The target is a putative transcription regulator of the mTERF family from Rosoideae, possibly one domain of the full protein.

Target sequence: MEFDPSSATFMKALYVISVTDTLKWEQKMKFYSKWGWTEDDVLLAFRRSPLFMSFSEKIISSKMDFYVNTMGCQPSDVVGCPDVLTYSLEKRIIPRCSVIRLLQLEGLIAKEDVSILTILQKSEKWFLERFVIKYQEQVPELLTSYKEKISLAKIGLGLDERGGVKQV

Starting binder, a nanobody: QVQLQESGGGLVQPGGSLRLSCAASGSKFPLNIMGWYRQDPGKGRELVALITSGGLKFYAGSVKGRFTISRDNAKNTVYLEMSSLKPEDTAVYYCNAIYFESPDNYRSFWGQGTQVTVSS

This is the structural model for those sequences.
Amino acid sequence: MEFDPSSATFMKALYVISVTDTLKWEQKMKFYSKWGWTEDDVLLAFRRSPLFMSFSEKIISSKMDFYVNTMGCQPSDVVGCPDVLTYSLEKRIIPRCSVIRLLQLEGLIAKEDVSILTILQKSEKWFLERFVIKYQEQVPELLTSYKEKISLAKIGLGLDERGGVKQV
Amino acid sequence: QVQLQESGGGLVQPGGSLRLSCAASGSKFPLNIMGWYRQDPGKGRELVALITSGGLKFYAGSVKGRFTISRDNAKNTVYLEMSSLKPEDTAVYYCNAIYFESPDNYRSFWGQGTQVTVSS
């Protein structure tokens, strides 16, 4: 995909790199290579959504670990939609993924019918209507639990105090 | 008024080398980003290379390993050293410079372009 040199997204990317020193940039390149991203992959993701480069390696590691090791995504899938690295792990990623896993465990949606990364990019209204409100008759506590954003993570994903996303 | 003047284009055989230069005049401070774009007839401009005032460099995948960007902040001049040139590198090469006040308040400047032709 060609980058429009006059686009607001591109100009924000250039601003970010203009204020980032070379050492920090090199450290981030090494960091992403551990997930199998080439330099071209990092640059492509950066051009699509520059803000993920402003997050600490610790924060990005938590999100990549969740996507890859908990949800079964490929690291290369994230290159194509880097905005998913900018979302809150606690307020958006875990709650939405927990709903999806719970509905899959209940047999209400098929695993192959759902792309987690696509669903995360949808508006809150769209997600609520499509996955929370639609299934609240079959799972009566779903809406309340989703709005509280806590208990679904423990139930739907098997996350508990011994592991998962509460660390670090 | 910032003005950019490119030089160093020309005709070269495949496998050859060229060095492009672009001097910015009318600026009393280093420009935040300087770089090179190129344009084939009938197509849009594509990024070739960028360099920040802090020295961070970026290259298009098609030129990585063959082209080297550098700059002299004291002279507000950016350079593109092109080696192992291929016929597909034939294009008009444009110098670009950007000054940022903030992410949403910037000025972008373009040169007139310099022709690079790679042909037997």

Residues are numbered sequentially along each chain as shown. Every structure and every binding effect described here was computed, not measured in a laboratory.

The first step made two substitutions in the nanobody, Thr52→Met/Tyr106→Met. Predicted binding was reduced, so the starting nanobody remained the working design. Thr52, in CDR2, had rested against Ile17 and Ser18 of the target, while Tyr106, in CDR3, had covered the target's Met11. With both methionines in place, the model was too uncertain at these positions for their new contacts to be read. The contacts therefore do not explain the drop, and the pair cannot say which substitution mattered more.

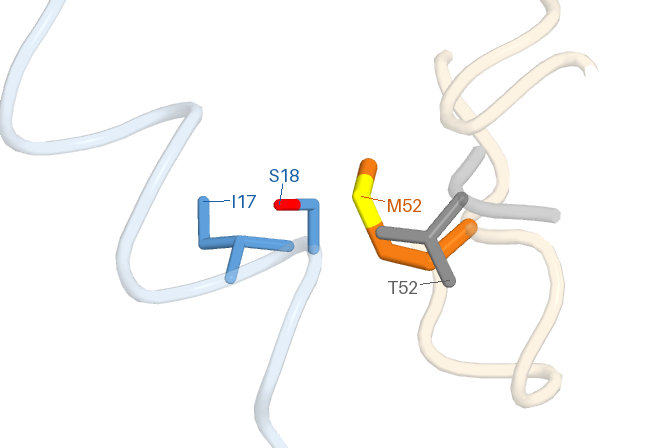
Close-up of Thr52→Met in the nanobody, with the old side chain in gray, the new one in orange, and target residues Ile17 and Ser18 in blue. Each close-up shows one of several predicted models, with close polar atoms joined by dashes; the discussion ignores those that don't recur across predictions.

The second step tested Ser102→Met, in CDR3. Predicted binding was essentially unchanged, and the substitution was not kept. Ser102 had made only slight contact with the target's Tyr15, and Met102 did no more. Elsewhere, the binder's framework residue Tyr37 lost its contact with Pro5 of the target. Methionine is much larger and more hydrophobic than serine, but that probably counts for little when the added bulk finds no new partner.

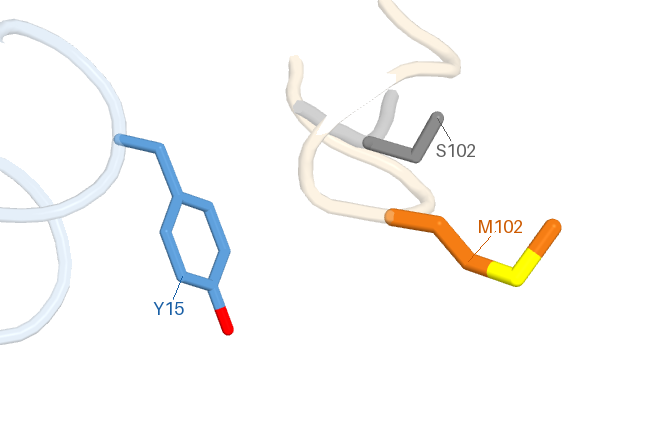
Close-up of Ser102→Met in the nanobody, with target residue Tyr15.

Next came Tyr106→Phe, again in CDR3, which removes a hydroxyl group and keeps the aromatic ring. The change was predicted to be tolerated, with no clear gain, and the working design stayed as it was. Both the tyrosine and the phenylalanine lay against the target's Met11. The likely inference is that the ring matters more here than the hydroxyl, since a hydrophobic methionine has little need of a polar group.

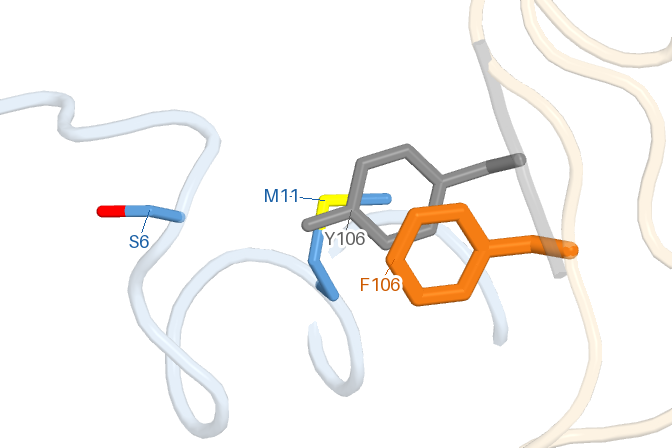
Close-up of Tyr106→Phe in the nanobody, with target residues Ser6 and Met11.

The fourth step returned to CDR2 with Thr52→Ser, a slightly smaller side chain that keeps its hydroxyl. This substitution was predicted to be advantageous, and it was carried forward. Thr52 had touched Ile17 and Ser18 of the target; Ser52 kept only Ile17, and the binder's Tyr37 again lost Pro5. The list of contacts became shorter, not longer, so it does not account for the improvement.

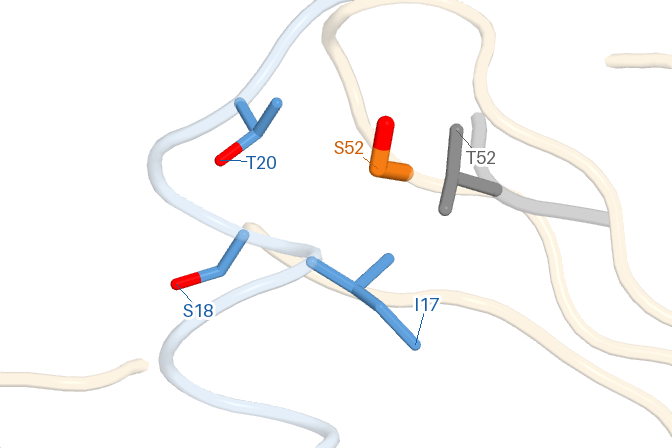
Close-up of Thr52→Ser in the nanobody, with target residues Ile17, Ser18 and Thr20.

With Ser52 in the working design, the fifth step combined Tyr59→Phe/Asp104→Arg, one substitution in CDR2 and one in CDR3. Predicted affinity neither rose nor fell appreciably, and neither was adopted. Tyr59 had lightly met the target's Met1, and Asp104 had come just within reach of its Lys12. Neither replacement held a lasting contact, and the binder's Leu56 lost Thr22. Both original contacts were marginal, so there was probably little to lose.

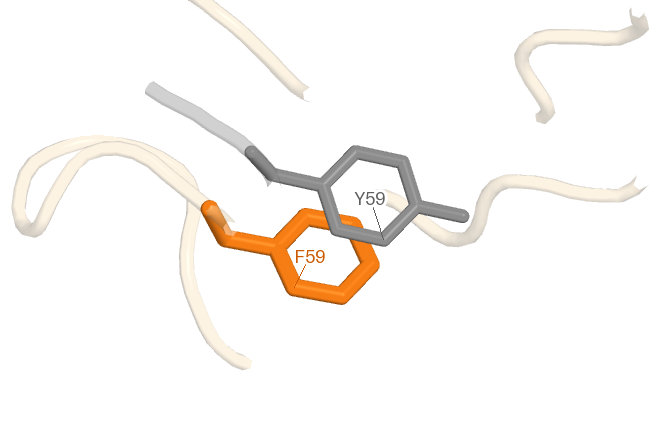
Close-up of Tyr59→Phe in the nanobody, where no target residue is close enough to be drawn.

The sixth step paired Ile33→Val/Pro103→Val, in CDR1 and CDR3. Together they were expected to enhance affinity, and both entered the working design. Ile33 had rested on the target's Ile17 and Ser18, whereas Val33 met Leu14 and Ser18. Pro103 had touched only Tyr15; Val103 reached Lys12 as well. Around them, the binder's Tyr37 gained Pro5 and its Phe58 gained Phe46, while Leu56 lost Thr22. The wider contact at position 103 may have helped, but the credit cannot be divided between the two valines.

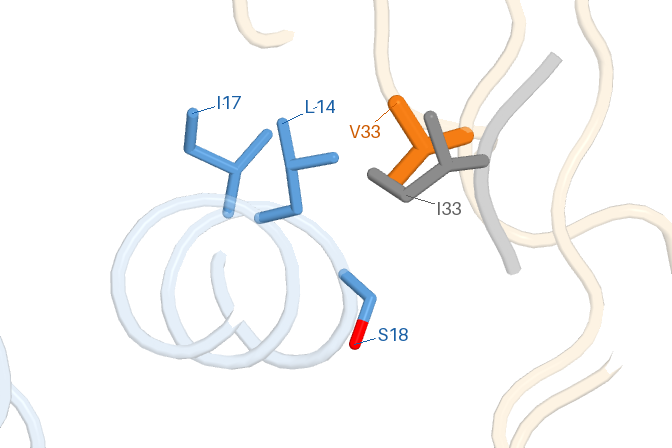
Close-up of Ile33→Val in the nanobody, with target residues Leu14, Ile17 and Ser18.

The seventh step tried Val33→Ala/Leu56→Trp, shrinking a CDR1 side chain and enlarging one in CDR2. Predicted binding was reduced, and Val33 and Leu56 were retained. Val33 had contacted Leu14 and Ser18 of the target, but Ala33 kept only Leu14. Leu56 had met Ile17, Thr20 and Trp25, and Trp56 lost Thr20. Nearby, the binder's Leu47 gained Pro5, Tyr37 lost both Pro5 and Phe10, and Phe58 lost Trp25. Greater size at position 56 did not bring wider contact, though this pair alone cannot apportion the loss.

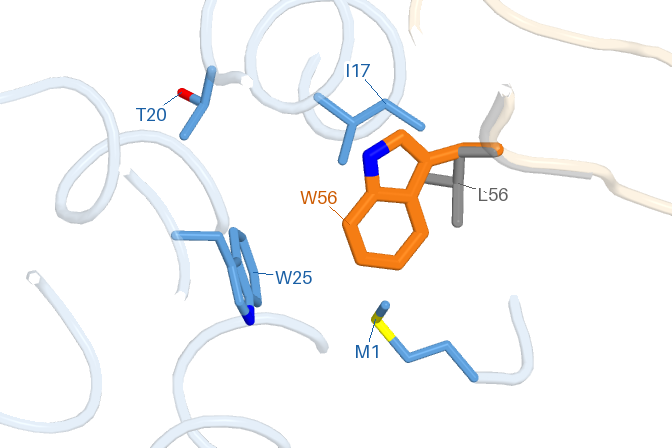
Close-up of Leu56→Trp, with the old binder laid onto the new pose and target residues Met1, Ile17, Thr20 and Trp25 shown.

The eighth step made Val33→Ala by itself. It was predicted to be severely damaging, and Val33 stayed. The valine's contacts with the target's Leu14 and Ser18 disappeared, leaving Ala33 with no lasting contact. A hydrogen bond from the backbone of the binder's Gly61 to the target's Glu2 was also lost. Alanine is probably too small to fill the space valine occupied. This isolates the alanine as harmful, but it does not clear Trp56 of a part in the previous result.

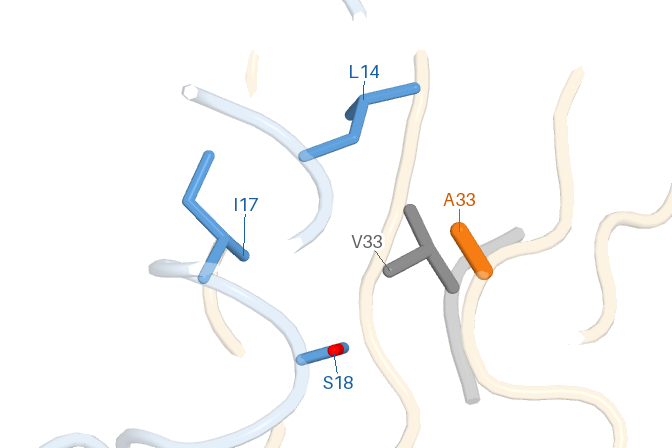
Close-up of Val33→Ala in the nanobody, with target residues Leu14, Ile17 and Ser18.

The ninth step joined Tyr59→Ile/Phe100→Met, in CDR2 and CDR3. The pair left predicted binding about where it was, and the working design did not change. Tyr59 had shared a backbone-to-backbone hydrogen bond with the target's Met1; Ile59 retained only a light contact there. Phe100 had covered Met11, Leu14, Tyr15 and Ser18, and Met100 kept all but Met11, which the binder's Val103 now touched. Methionine is also large and hydrophobic, which may be why it could stand in for phenylalanine.

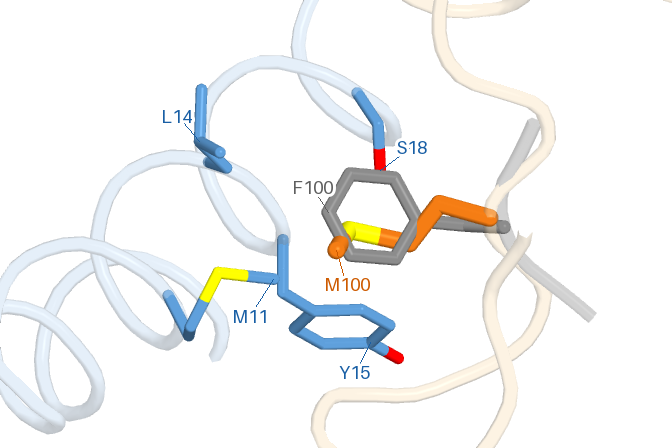
Close-up of Phe100→Met in the nanobody, with target residues Met11, Leu14, Tyr15 and Ser18.

In the tenth step, Leu31→Phe/Leu50→Pro altered CDR1 and CDR2. Predicted affinity rose, and both substitutions were carried forward. Position 31 had no lasting target contact before or after. Leu50 had lain against the target's Phe10 and Leu14, while Pro50 only grazed Leu14 and Ile17. The binder's Leu56 gained Asp21, but Tyr37 lost Pro5 and Phe58 lost Phe46. These contacts do not explain the gain, nor do they show which substitution produced it.

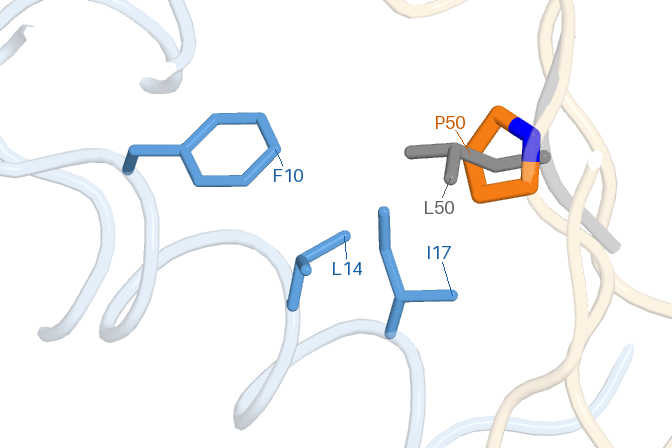
Close-up of Leu50→Pro in the nanobody, with target residues Phe10, Leu14 and Ile17.

The eleventh step was Asn32→Ser, in CDR1. Predicted binding was unchanged to any meaningful degree, and Asn32 was kept. Asn32 had rested against the target's Ser18, and the shorter Ser32 made only a faint contact with it. That weakening seems to have cost little, perhaps because the contact involved just one small residue.

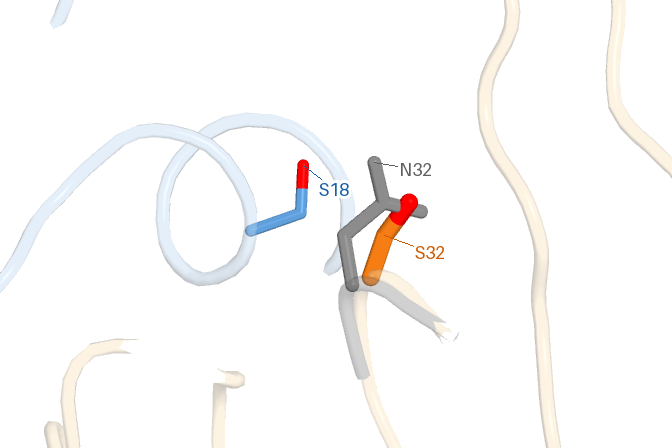
Close-up of Asn32→Ser in the nanobody, with target residue Ser18.

The twelfth step changed two CDR2 residues, Leu56→Met/Phe58→Leu. The pair was expected to reduce affinity, and it was set aside. Met56 kept all four of leucine's target contacts: Ile17, Thr20, Asp21 and Trp25. Phe58 had met Met1, Phe3, Ile17 and Trp25, but Leu58 held only Ile17. The binder's Pro50 gained firmer contact with Leu14. Losing the broad aromatic ring at position 58 is a plausible cause, although the two substitutions were not separated.

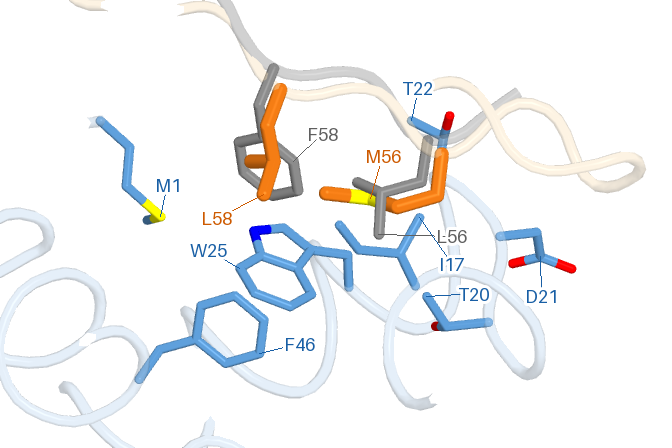
Close-up of Leu56→Met/Phe58→Leu in the nanobody, with target residues including Met1, Ile17, Thr20, Asp21 and Trp25.

The thirteenth step again used Phe58→Leu, now with Val103→Ile in CDR3. Predicted affinity fell, and neither substitution was kept. This time Leu58 held Met1, Ile17 and Trp25 of the target, losing only Phe3. Ile103 kept Lys12 and Tyr15 and added Leu51. The side chain of the binder's Ser52 also lost its hydrogen bond to the backbone of Thr20. The smaller, non-aromatic leucine may again have contributed, but its effect was still not isolated.

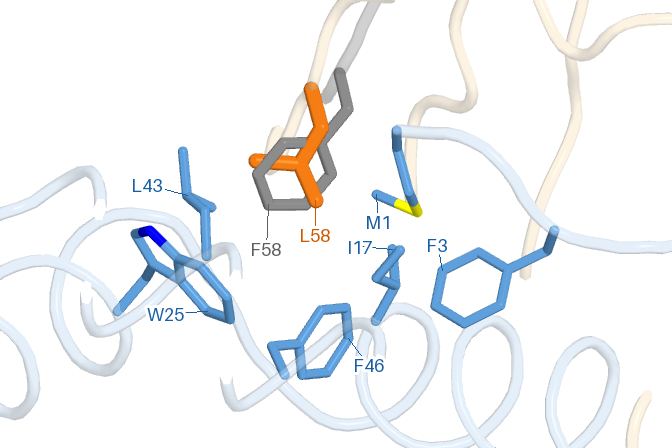
Close-up of Phe58→Leu in the nanobody, with target residues including Met1, Phe3, Ile17 and Trp25.

The fourteenth step placed two polar side chains in CDR3, Phe100→Gln/Val103→Arg. The combination was predicted to be strongly damaging, and the working design was left alone. Phe100 had covered the target's Met11, Leu14, Tyr15 and Ser18; Gln100 kept only Tyr15. Val103 had touched Lys12 and Tyr15, and Arg103 lost Lys12. The binder's Ile98 gained Leu14. Exchanging hydrophobic side chains for polar ones at a largely hydrophobic surface probably explains much of the loss, but not how it divides between the two.

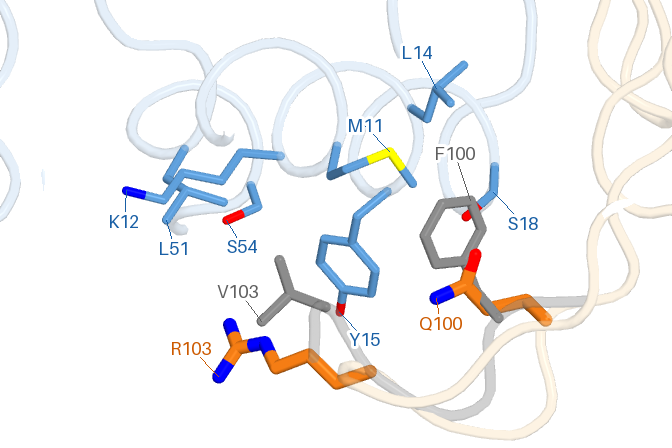
Close-up of Phe100→Gln/Val103→Arg in the nanobody, with target residues including Met11, Lys12, Leu14, Tyr15 and Ser18.

The fifteenth step revisited CDR2 with Pro50→Tyr/Leu56→Ile. Predicted binding was reduced, and Pro50 and Leu56 stayed. Tyr50 lay against the target's Phe10 and Leu14, a fuller contact than proline's. Ile56 exchanged Thr20 for Thr22 while keeping Ile17, Asp21 and Trp25. Among the binder's other residues, Leu47 exchanged Phe3 for Pro5, the Ser52 side chain moved its hydrogen bond from the backbone of Thr20 to that of Ile17, and Phe58 gained Ala13 but lost Trp25. With gains and losses so mixed, the contacts give no clear reason for the result.

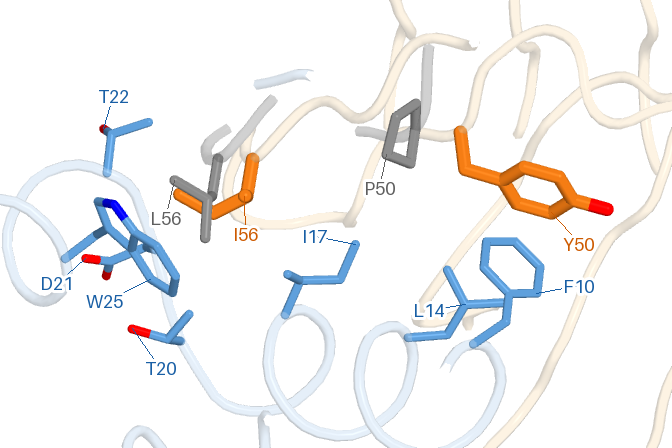
Close-up of Pro50→Tyr/Leu56→Ile in the nanobody, with target residues including Phe10, Leu14, Ile17, Thr20 and Trp25.

The best design overall is therefore the one carrying Leu31→Phe, Ile33→Val, Leu50→Pro, Thr52→Ser and Pro103→Val. Its predicted binding is far better than that of the starting nanobody, and its modelled interface is held with moderate confidence.

Final binder: QVQLQESGGGLVQPGGSLRLSCAASGSKFPFNVMGWYRQDPGKGRELVAPISSGGLKFYAGSVKGRFTISRDNAKNTVYLEMSSLKPEDTAVYYCNAIYFESVDNYRSFWGQGTQVTVSS

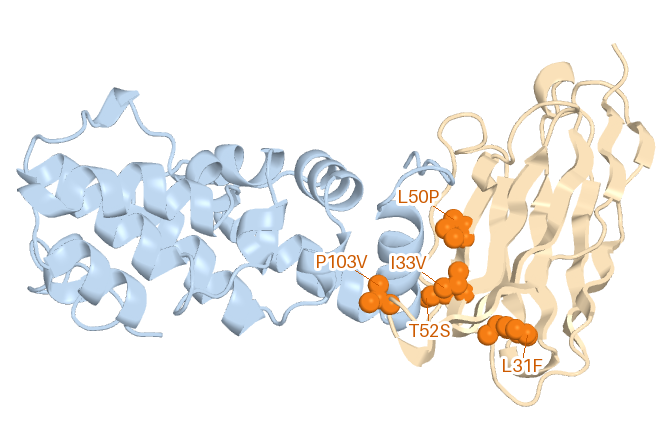
The whole final complex, with the target in pale blue, the binder in pale orange, and the side chains that differ from the start as orange spheres.

What the predictions favor is a binder that offers mostly hydrophobic side chains to the target's Met11, Leu14, Tyr15, Ile17 and Trp25. Position 33 wants a mid-sized hydrophobic residue such as valine; alanine, tested alone, was strongly unfavorable. Position 100 wants a large hydrophobic side chain: phenylalanine served well, and methionine was tolerated in a pair. At position 58, phenylalanine is the safer choice, since leucine appeared in two losing pairs, though never alone. Leucine is likewise safest at position 56, because tryptophan, methionine and isoleucine all came in losing pairs. At position 103, valine arrived with a gain, isoleucine with a loss, and arginine, beside Gln100, with a large one.

Small and polar suits position 52, where serine alone improved on threonine. Position 106 accepts tyrosine or phenylalanine against Met11. Proline at 50 and phenylalanine at 31 came as a favorable pair whose benefit the contacts leave unexplained. Positions 32 and 102 look forgiving, as do 59 and 104 in the pairs tested. The main things to avoid are shrinking position 33 to alanine and, more tentatively, giving up the aromatic ring at 58 or placing polar side chains together at 100 and 103.